# Nanobody substitutions at the interface with a SnoaL-like protein

The target was a SnoaL-like domain-containing protein from Mycobacteriaceae.

Target sequence: MTDVQSAPKFSAEVFAAYWAAPTMSRGFDILAEDIVGYWPGDPEPVRGIAAYTAKIAELLEAAPDLRLEVIDSATVPAAAGGEELVFLHYVGHGTGPDGPFHIRGIDRVRTRDGIVVENVIRYDPAFVGQR

Starting nanobody, numbered sequentially along the chain: QVQLQESGGGLVQPGGSLRLSCAASGFISSSHVMSWVRQAPGEGREWVSRIWAIFGLIYYADSVKGRFTIARDNVKNTLYLLMDSLKSDDTAVYYCARVIRFYSRGDDADYWGQGTQVTVSS

All structures and binding outcomes described here were predicted by computation, and none was measured.

## 1. F27H and S31A

The CDR1 substitutions F27H and S31A produced a predicted gain over the starting design. Binder F27 had only grazed target D42, and H27 made no consistent contact. Binder S31 had hydrogen-bonded to target E58 and rested against K55 and L59, whereas A31 packed against E58 and L59, so its hydroxyl appeared dispensable on this helix. Elsewhere, binder R50 gained a salt bridge to target D98. Neither substitution could be credited alone, and the variant carrying both became the template for subsequent changes.

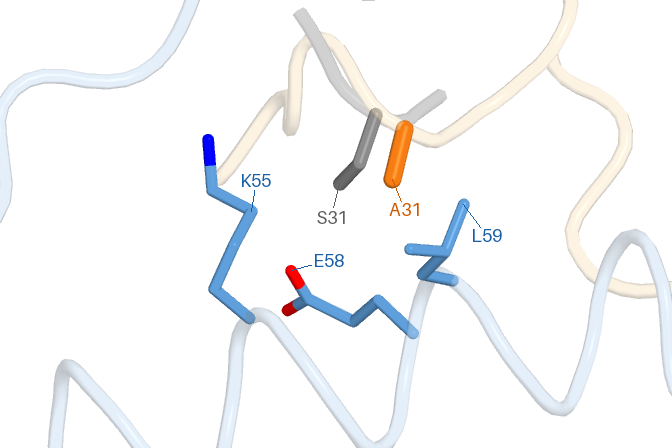
S31A beside target K55, E58 and L59, with the old side chain gray, the new one orange and target residues blue. Throughout, dashed lines are the polar contacts of just the one model drawn; the text counts only contacts that most of the models share.

## 2. I58T and Y103Q

Combining I58T in CDR2 with Y103Q in CDR3 left predicted binding essentially unchanged. Neither binder position held a steady target contact before or after, which probably explained why smaller, polar side chains made little difference. The template was retained.

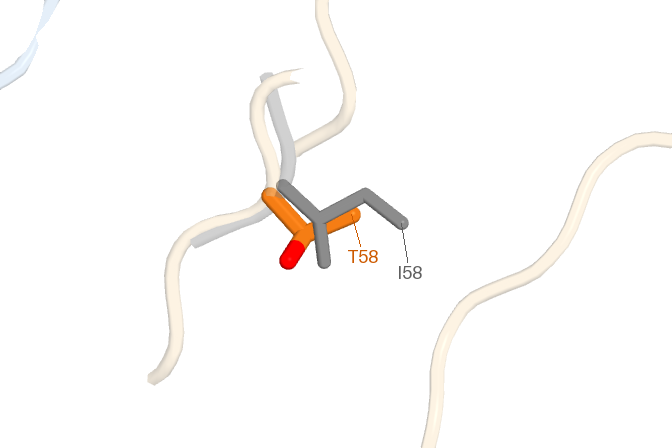
I58T, with no target residue near enough to be drawn.

## 3. S29K and F102E

With S29K and F102E, the modelled interface deteriorated sharply. Binder S29 had hydrogen-bonded to target E58, while K29 merely lay against it despite the complementary charge. Binder F102 had covered target G96 and P97, but E102 touched P64 instead. A carboxylate was plausibly a poor replacement for a ring lying against proline, although either substitution could have caused the loss. Neither was kept.

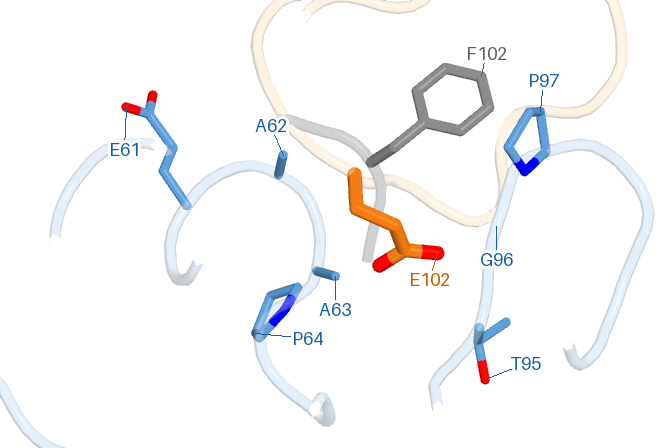
F102E among target E61 to P64 and T95 to P97.

## 4. S29F and A53G

The variant carrying S29F and A53G was expected to be a much weaker binder than the template. Binder F29 lacked the hydroxyl that had bonded to target E58 and found no stable partner, while G53 lost the alanine's marginal contact with target G41. Binder S30 also lost its hydrogen bonds to target D42 and the P40 backbone, suggesting a wider disturbance of the polar contacts of CDR1. The template stood.

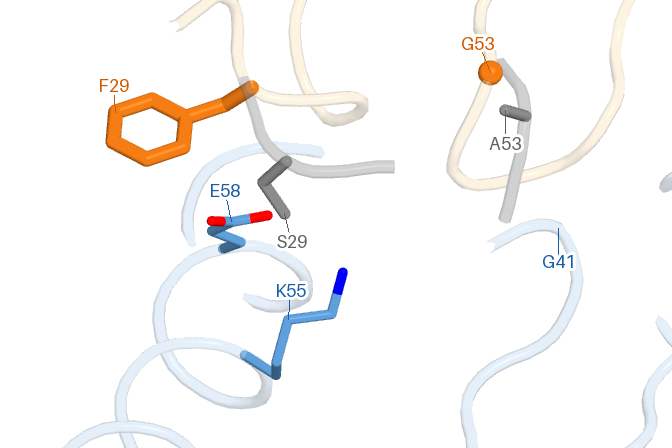
S29F and A53G with target G41, K55 and E58.

## 5. S29I and Y59F

Pairing S29I with Y59F led to a large predicted loss. In the template, binder S29 bonded to target E58, and binder Y59 lay against target P97 and D98. Each substitution removed a hydroxyl near an acidic residue, but the variant could not be placed reliably on the target, so no new contacts were available to explain the result. It was discarded.

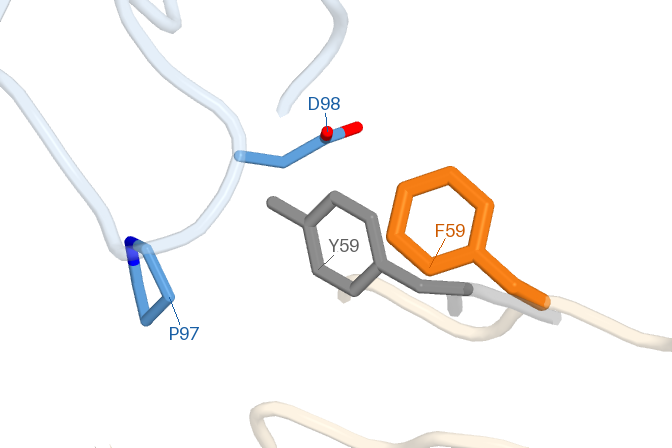
Y59F with target P97 and D98.

## 6. A53S and I100N

A53S together with I100N made no appreciable difference to predicted binding. Binder S53 skimmed target G41 as the alanine had, and N100 gave up the isoleucine's faint contact with target E61. Both positions seemed peripheral in this template. Binder I54 gained packing against target L59, while binder Y59 and F102 lost theirs against target P97. The substitutions were not carried forward.

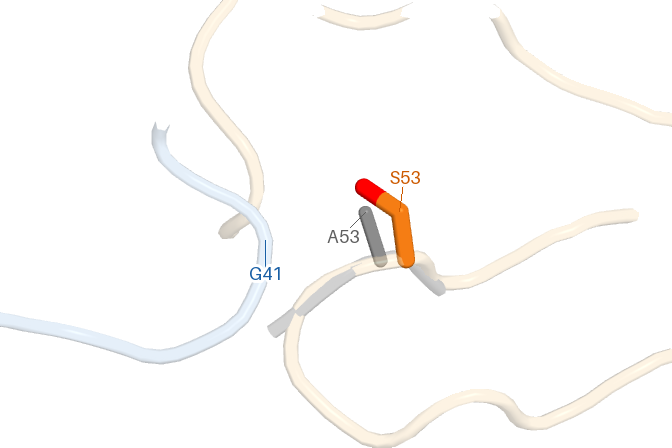
A53S beside target G41.

## 7. W52L and Y103Q

The modelled interface improved greatly with W52L and Y103Q. Binder W52 had spanned target A62, A63, G96, P97 and F101, whereas the smaller L52 touched only A62. Binder Q103 packed against target T95 and G96, where the tyrosine had made no lasting contact. Binder A31, V33 and F55 gained contacts with target K55, A62 and L66, respectively, although binder S30 lost those with target P40 and G41.

Y103Q had brought neither contact nor benefit in variant 2, where W52 was still present. Removing the bulky indole may therefore have let CDR3 settle against the target loop, but W52L was never tested alone. This variant became the template.

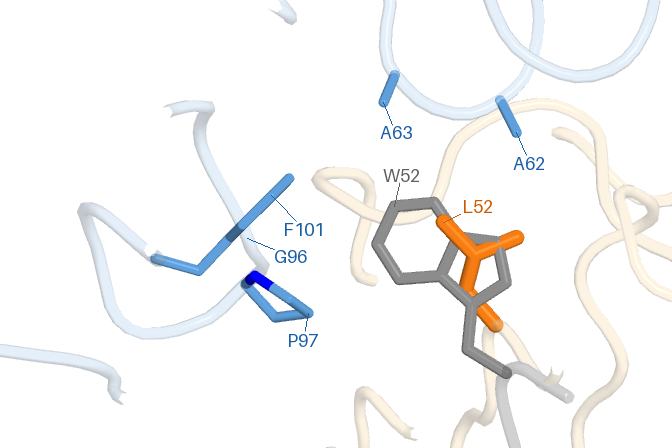
W52L with target A62, A63, G96, P97 and F101.

## 8. S30M and F102Y

Introducing S30M and F102Y into the new template caused a large predicted loss. Binder S30 had hydrogen-bonded to target D42 and K55, while M30 only leaned on G41. Binder F102 had packed against target G96, P97 and F101 and shared a backbone hydrogen bond with A62; Y102 kept none of these, and the binder shifted. Both the hydroxyl removed at position 30 and the one added in the largely nonpolar site at 102 could have contributed. The template was kept.

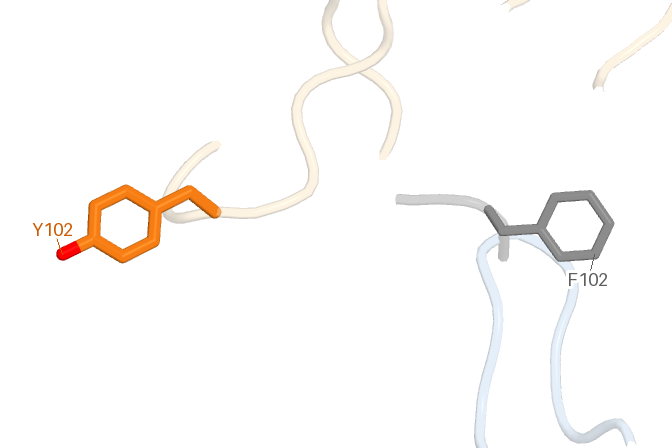
F102Y, with the old binder laid onto the new pose and no target residue close enough to be drawn.

## 9. S30W and V33W

S30W and V33W gave a variant expected to bind far more weakly. Binder W30 lost the serine's hydrogen bonds to target D42 and K55 without replacing them. Binder W33 kept the valine's contact with target A62, added a hydrogen bond to its backbone and reached P97. However, the pose moved, and binder H27 lost a bond to target E58 that it had acquired in the current template. The added contacts apparently could not offset the disrupted polar ones, and the variant was dropped.

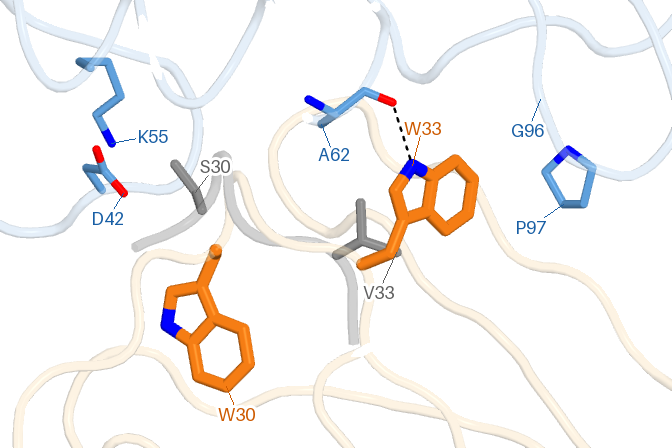
S30W and V33W with target D42, K55, A62, G96 and P97.

## 10. F55R and Y59H

The CDR2 substitutions F55R and Y59H resulted in a steep predicted loss. Binder F55 had occupied a hydrophobic patch formed by target L59, L66, I103 and Y123, and binder Y59 had rested on target P97 and D98. The variant had no dependable binding pose. Burying a charged arginine in that patch would probably be costly, but its effect could not be separated from that of Y59H. Neither was adopted.

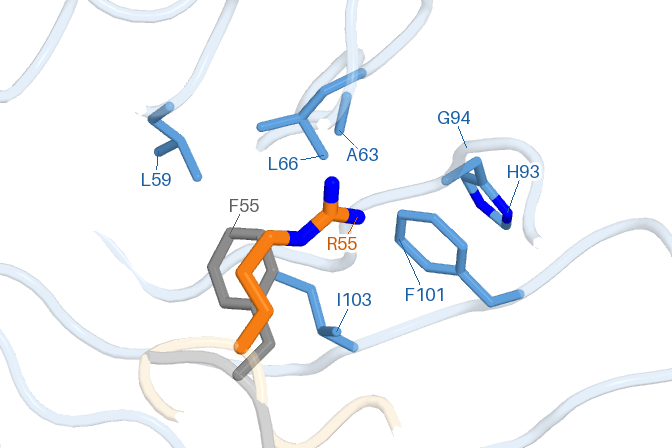
F55R, with the variant laid onto the earlier pose, among target residues including L59, L66, F101 and I103.

## 11. R101Q and F102H

After R101Q and F102H in CDR3, the modelled interface deteriorated severely. Binder R101 had packed against target P64, whereas Q101 only brushed E61 and A62. In a shifted pose, binder H102 took over the contact with target P64 and gave up the phenylalanine's contacts with A62, G96, P97 and F101. The smaller, more polar ring may have suited that site poorly. The template remained in place.

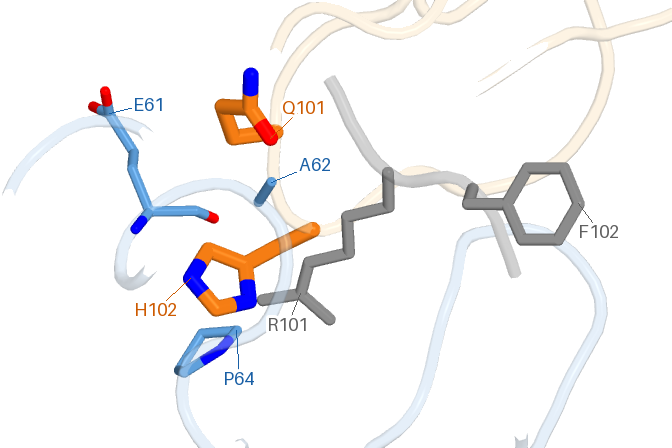
F102H and R101Q near target E61, A62 and P64, with the old binder laid onto the new pose.

## 12. Q103N and S104L

With Q103N and S104L, the nanobody was expected to be a much weaker binder. Binder N103, one methylene shorter than glutamine, no longer reached target T95 and G96, and L104 lost the serine's slight contact with target P97. Nearby, binder R105 lost its hydrogen bond to the target P97 backbone and its salt bridge to D98. This stretch of CDR3 seemed to have loosened from the target loop, and the variant was set aside.

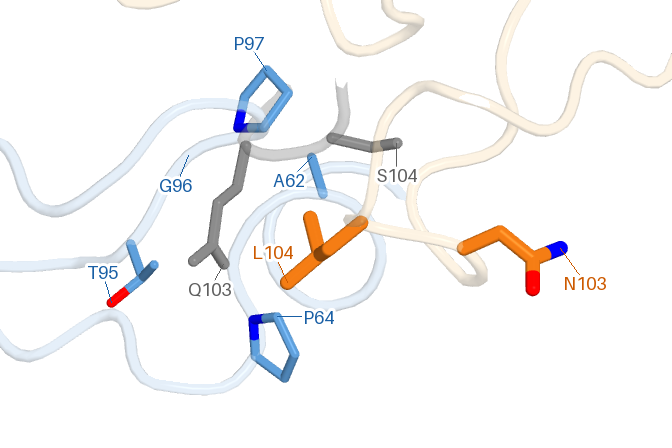
Q103N and S104L near target A62, P64 and T95 to P97, with the old binder laid onto the new pose.

## 13. Y59F and I100D

Y59F combined with I100D brought a large predicted loss and was not retained. In the template, binder Y59 contacted target P97 and D98, and binder I100 lay against target E61. No trustworthy pose emerged, leaving the cause uncertain. An aspartate near target E61 might have been repelled, and the similar result with Y59F in variant 5 suggested, without isolating it, a role for the tyrosine hydroxyl.

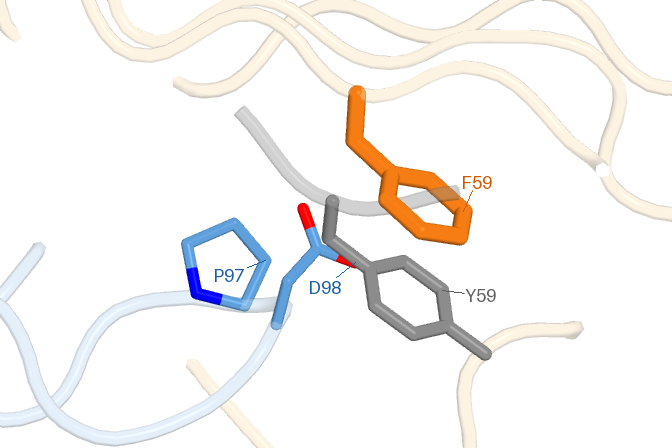
Y59F beside target P97 and D98.

## 14. F102V and Q103F

F102V and Q103F made the modelled interface deteriorate substantially. Binder V102 still touched target A62 and G96 but lacked the backbone hydrogen bond and the packing against P97 and F101. Binder F103 retained target T95 but not G96, and the pose shifted. Hydrophobic character alone seemed insufficient here, and a ring one position along did not restore the lost contacts. The template was unchanged.

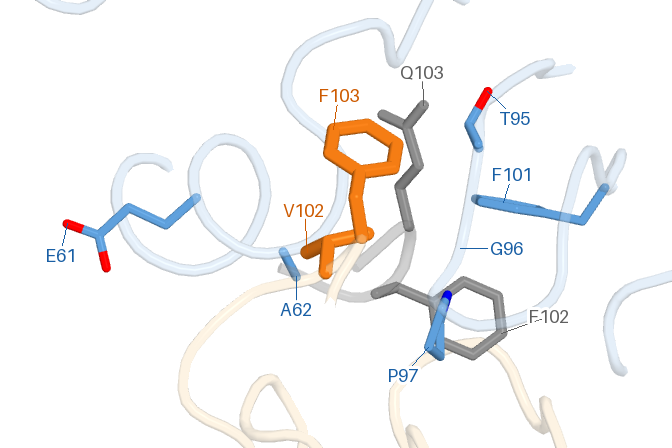
F102V and Q103F with target E61, A62, T95 to P97 and F101.

## 15. R50F and Q103M

For R50F with Q103M, the outcome was a heavy predicted loss. Binder F50 packed against target P97 and D98, where the arginine had scarcely reached P97. Binder M103 contacted target D98 in place of T95 and G96. The binder moved, and CDR1 lost hydrogen bonds from H27 and S29 to target E58 and from S30 to target K55. New packing on the loop may have come at the expense of bonds to the helix. Neither substitution was kept.

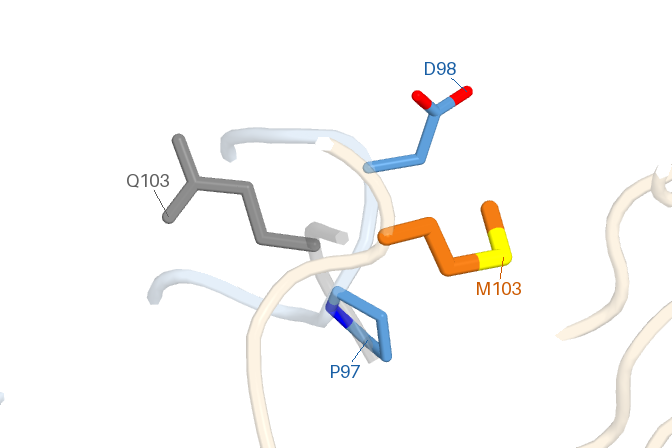
Q103M near target P97 and D98, with the old binder laid onto the new pose.

## 16. S29N and A31G

The S29N and A31G variant was expected to be a far weaker binder and did not replace the template. Binder N29 touched target E58 without reproducing the serine's hydrogen bond. Binder G31 lacked the methyl group of an alanine that had fitted against target K55, E58 and L59, and it only grazed E58 and A62. In the altered pose, binder S30 bonded to target E58 instead of D42 and K55, suggesting that CDR1 depended on a precise fit of small side chains.

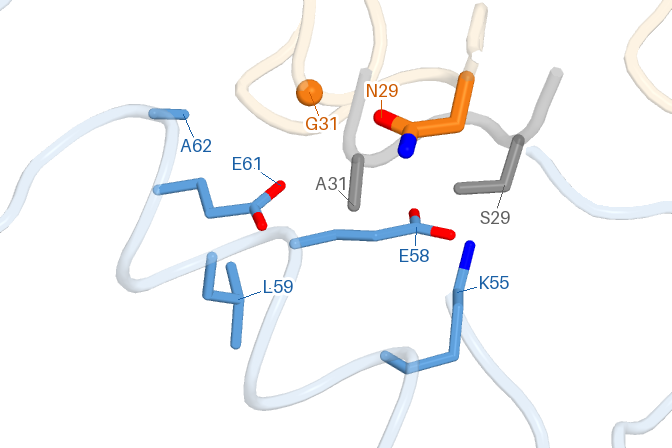
A31G and S29N with target K55, E58, L59, E61 and A62.

## Final design and target preferences

Variant 7 was the best design overall. It carried F27H, S31A, W52L and Y103Q, had a confidently modelled interface and showed a large predicted gain over the start.

Final sequence: QVQLQESGGGLVQPGGSLRLSCAASGHISSAHVMSWVRQAPGEGREWVSRILAIFGLIYYADSVKGRFTIARDNVKNTLYLLMDSLKSDDTAVYYCARVIRFQSRGDDADYWGQGTQVTVSS

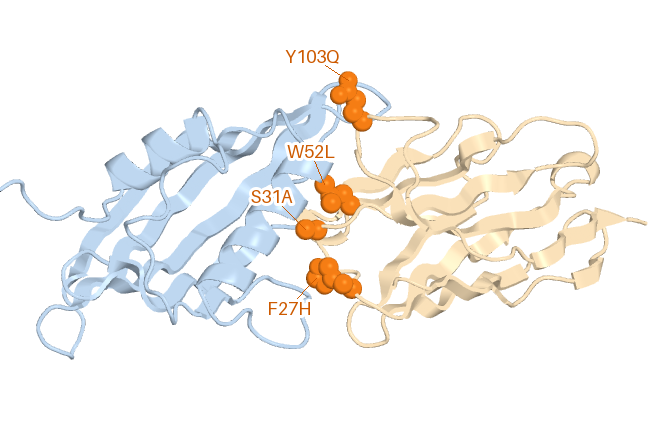
The final complex, with the target pale blue, the binder pale orange and side chains differing from the start as orange spheres.

Because substitutions came in pairs, preferences at single positions remained inferences. In CDR1, the predictions favored hydrogen bonding from H27 and S29 to target E58 and from S30 to target D42 and K55, with a compact A31 against the helix. In CDR2, they favored a medium-sized L52 beside target A62 and nonpolar side chains for the hydrophobic surface: I54 against target W39 and Y123, F55 against target L59, L66, I103 and Y123, and L57 against target F101 and V128. The target loop from T95 to D98 was best matched by binder Y59, an unsubstituted aromatic ring at F102, the reach of Q103, and positive charges at K65 and R105 paired with target D98.

The predictions disfavored every variant that enlarged binder S29 or S30, put a charge at position 55, or replaced Y59, F102 or the established Q103. They favored keeping contact with the target helix and loop together over adding bulky side chains for local packing.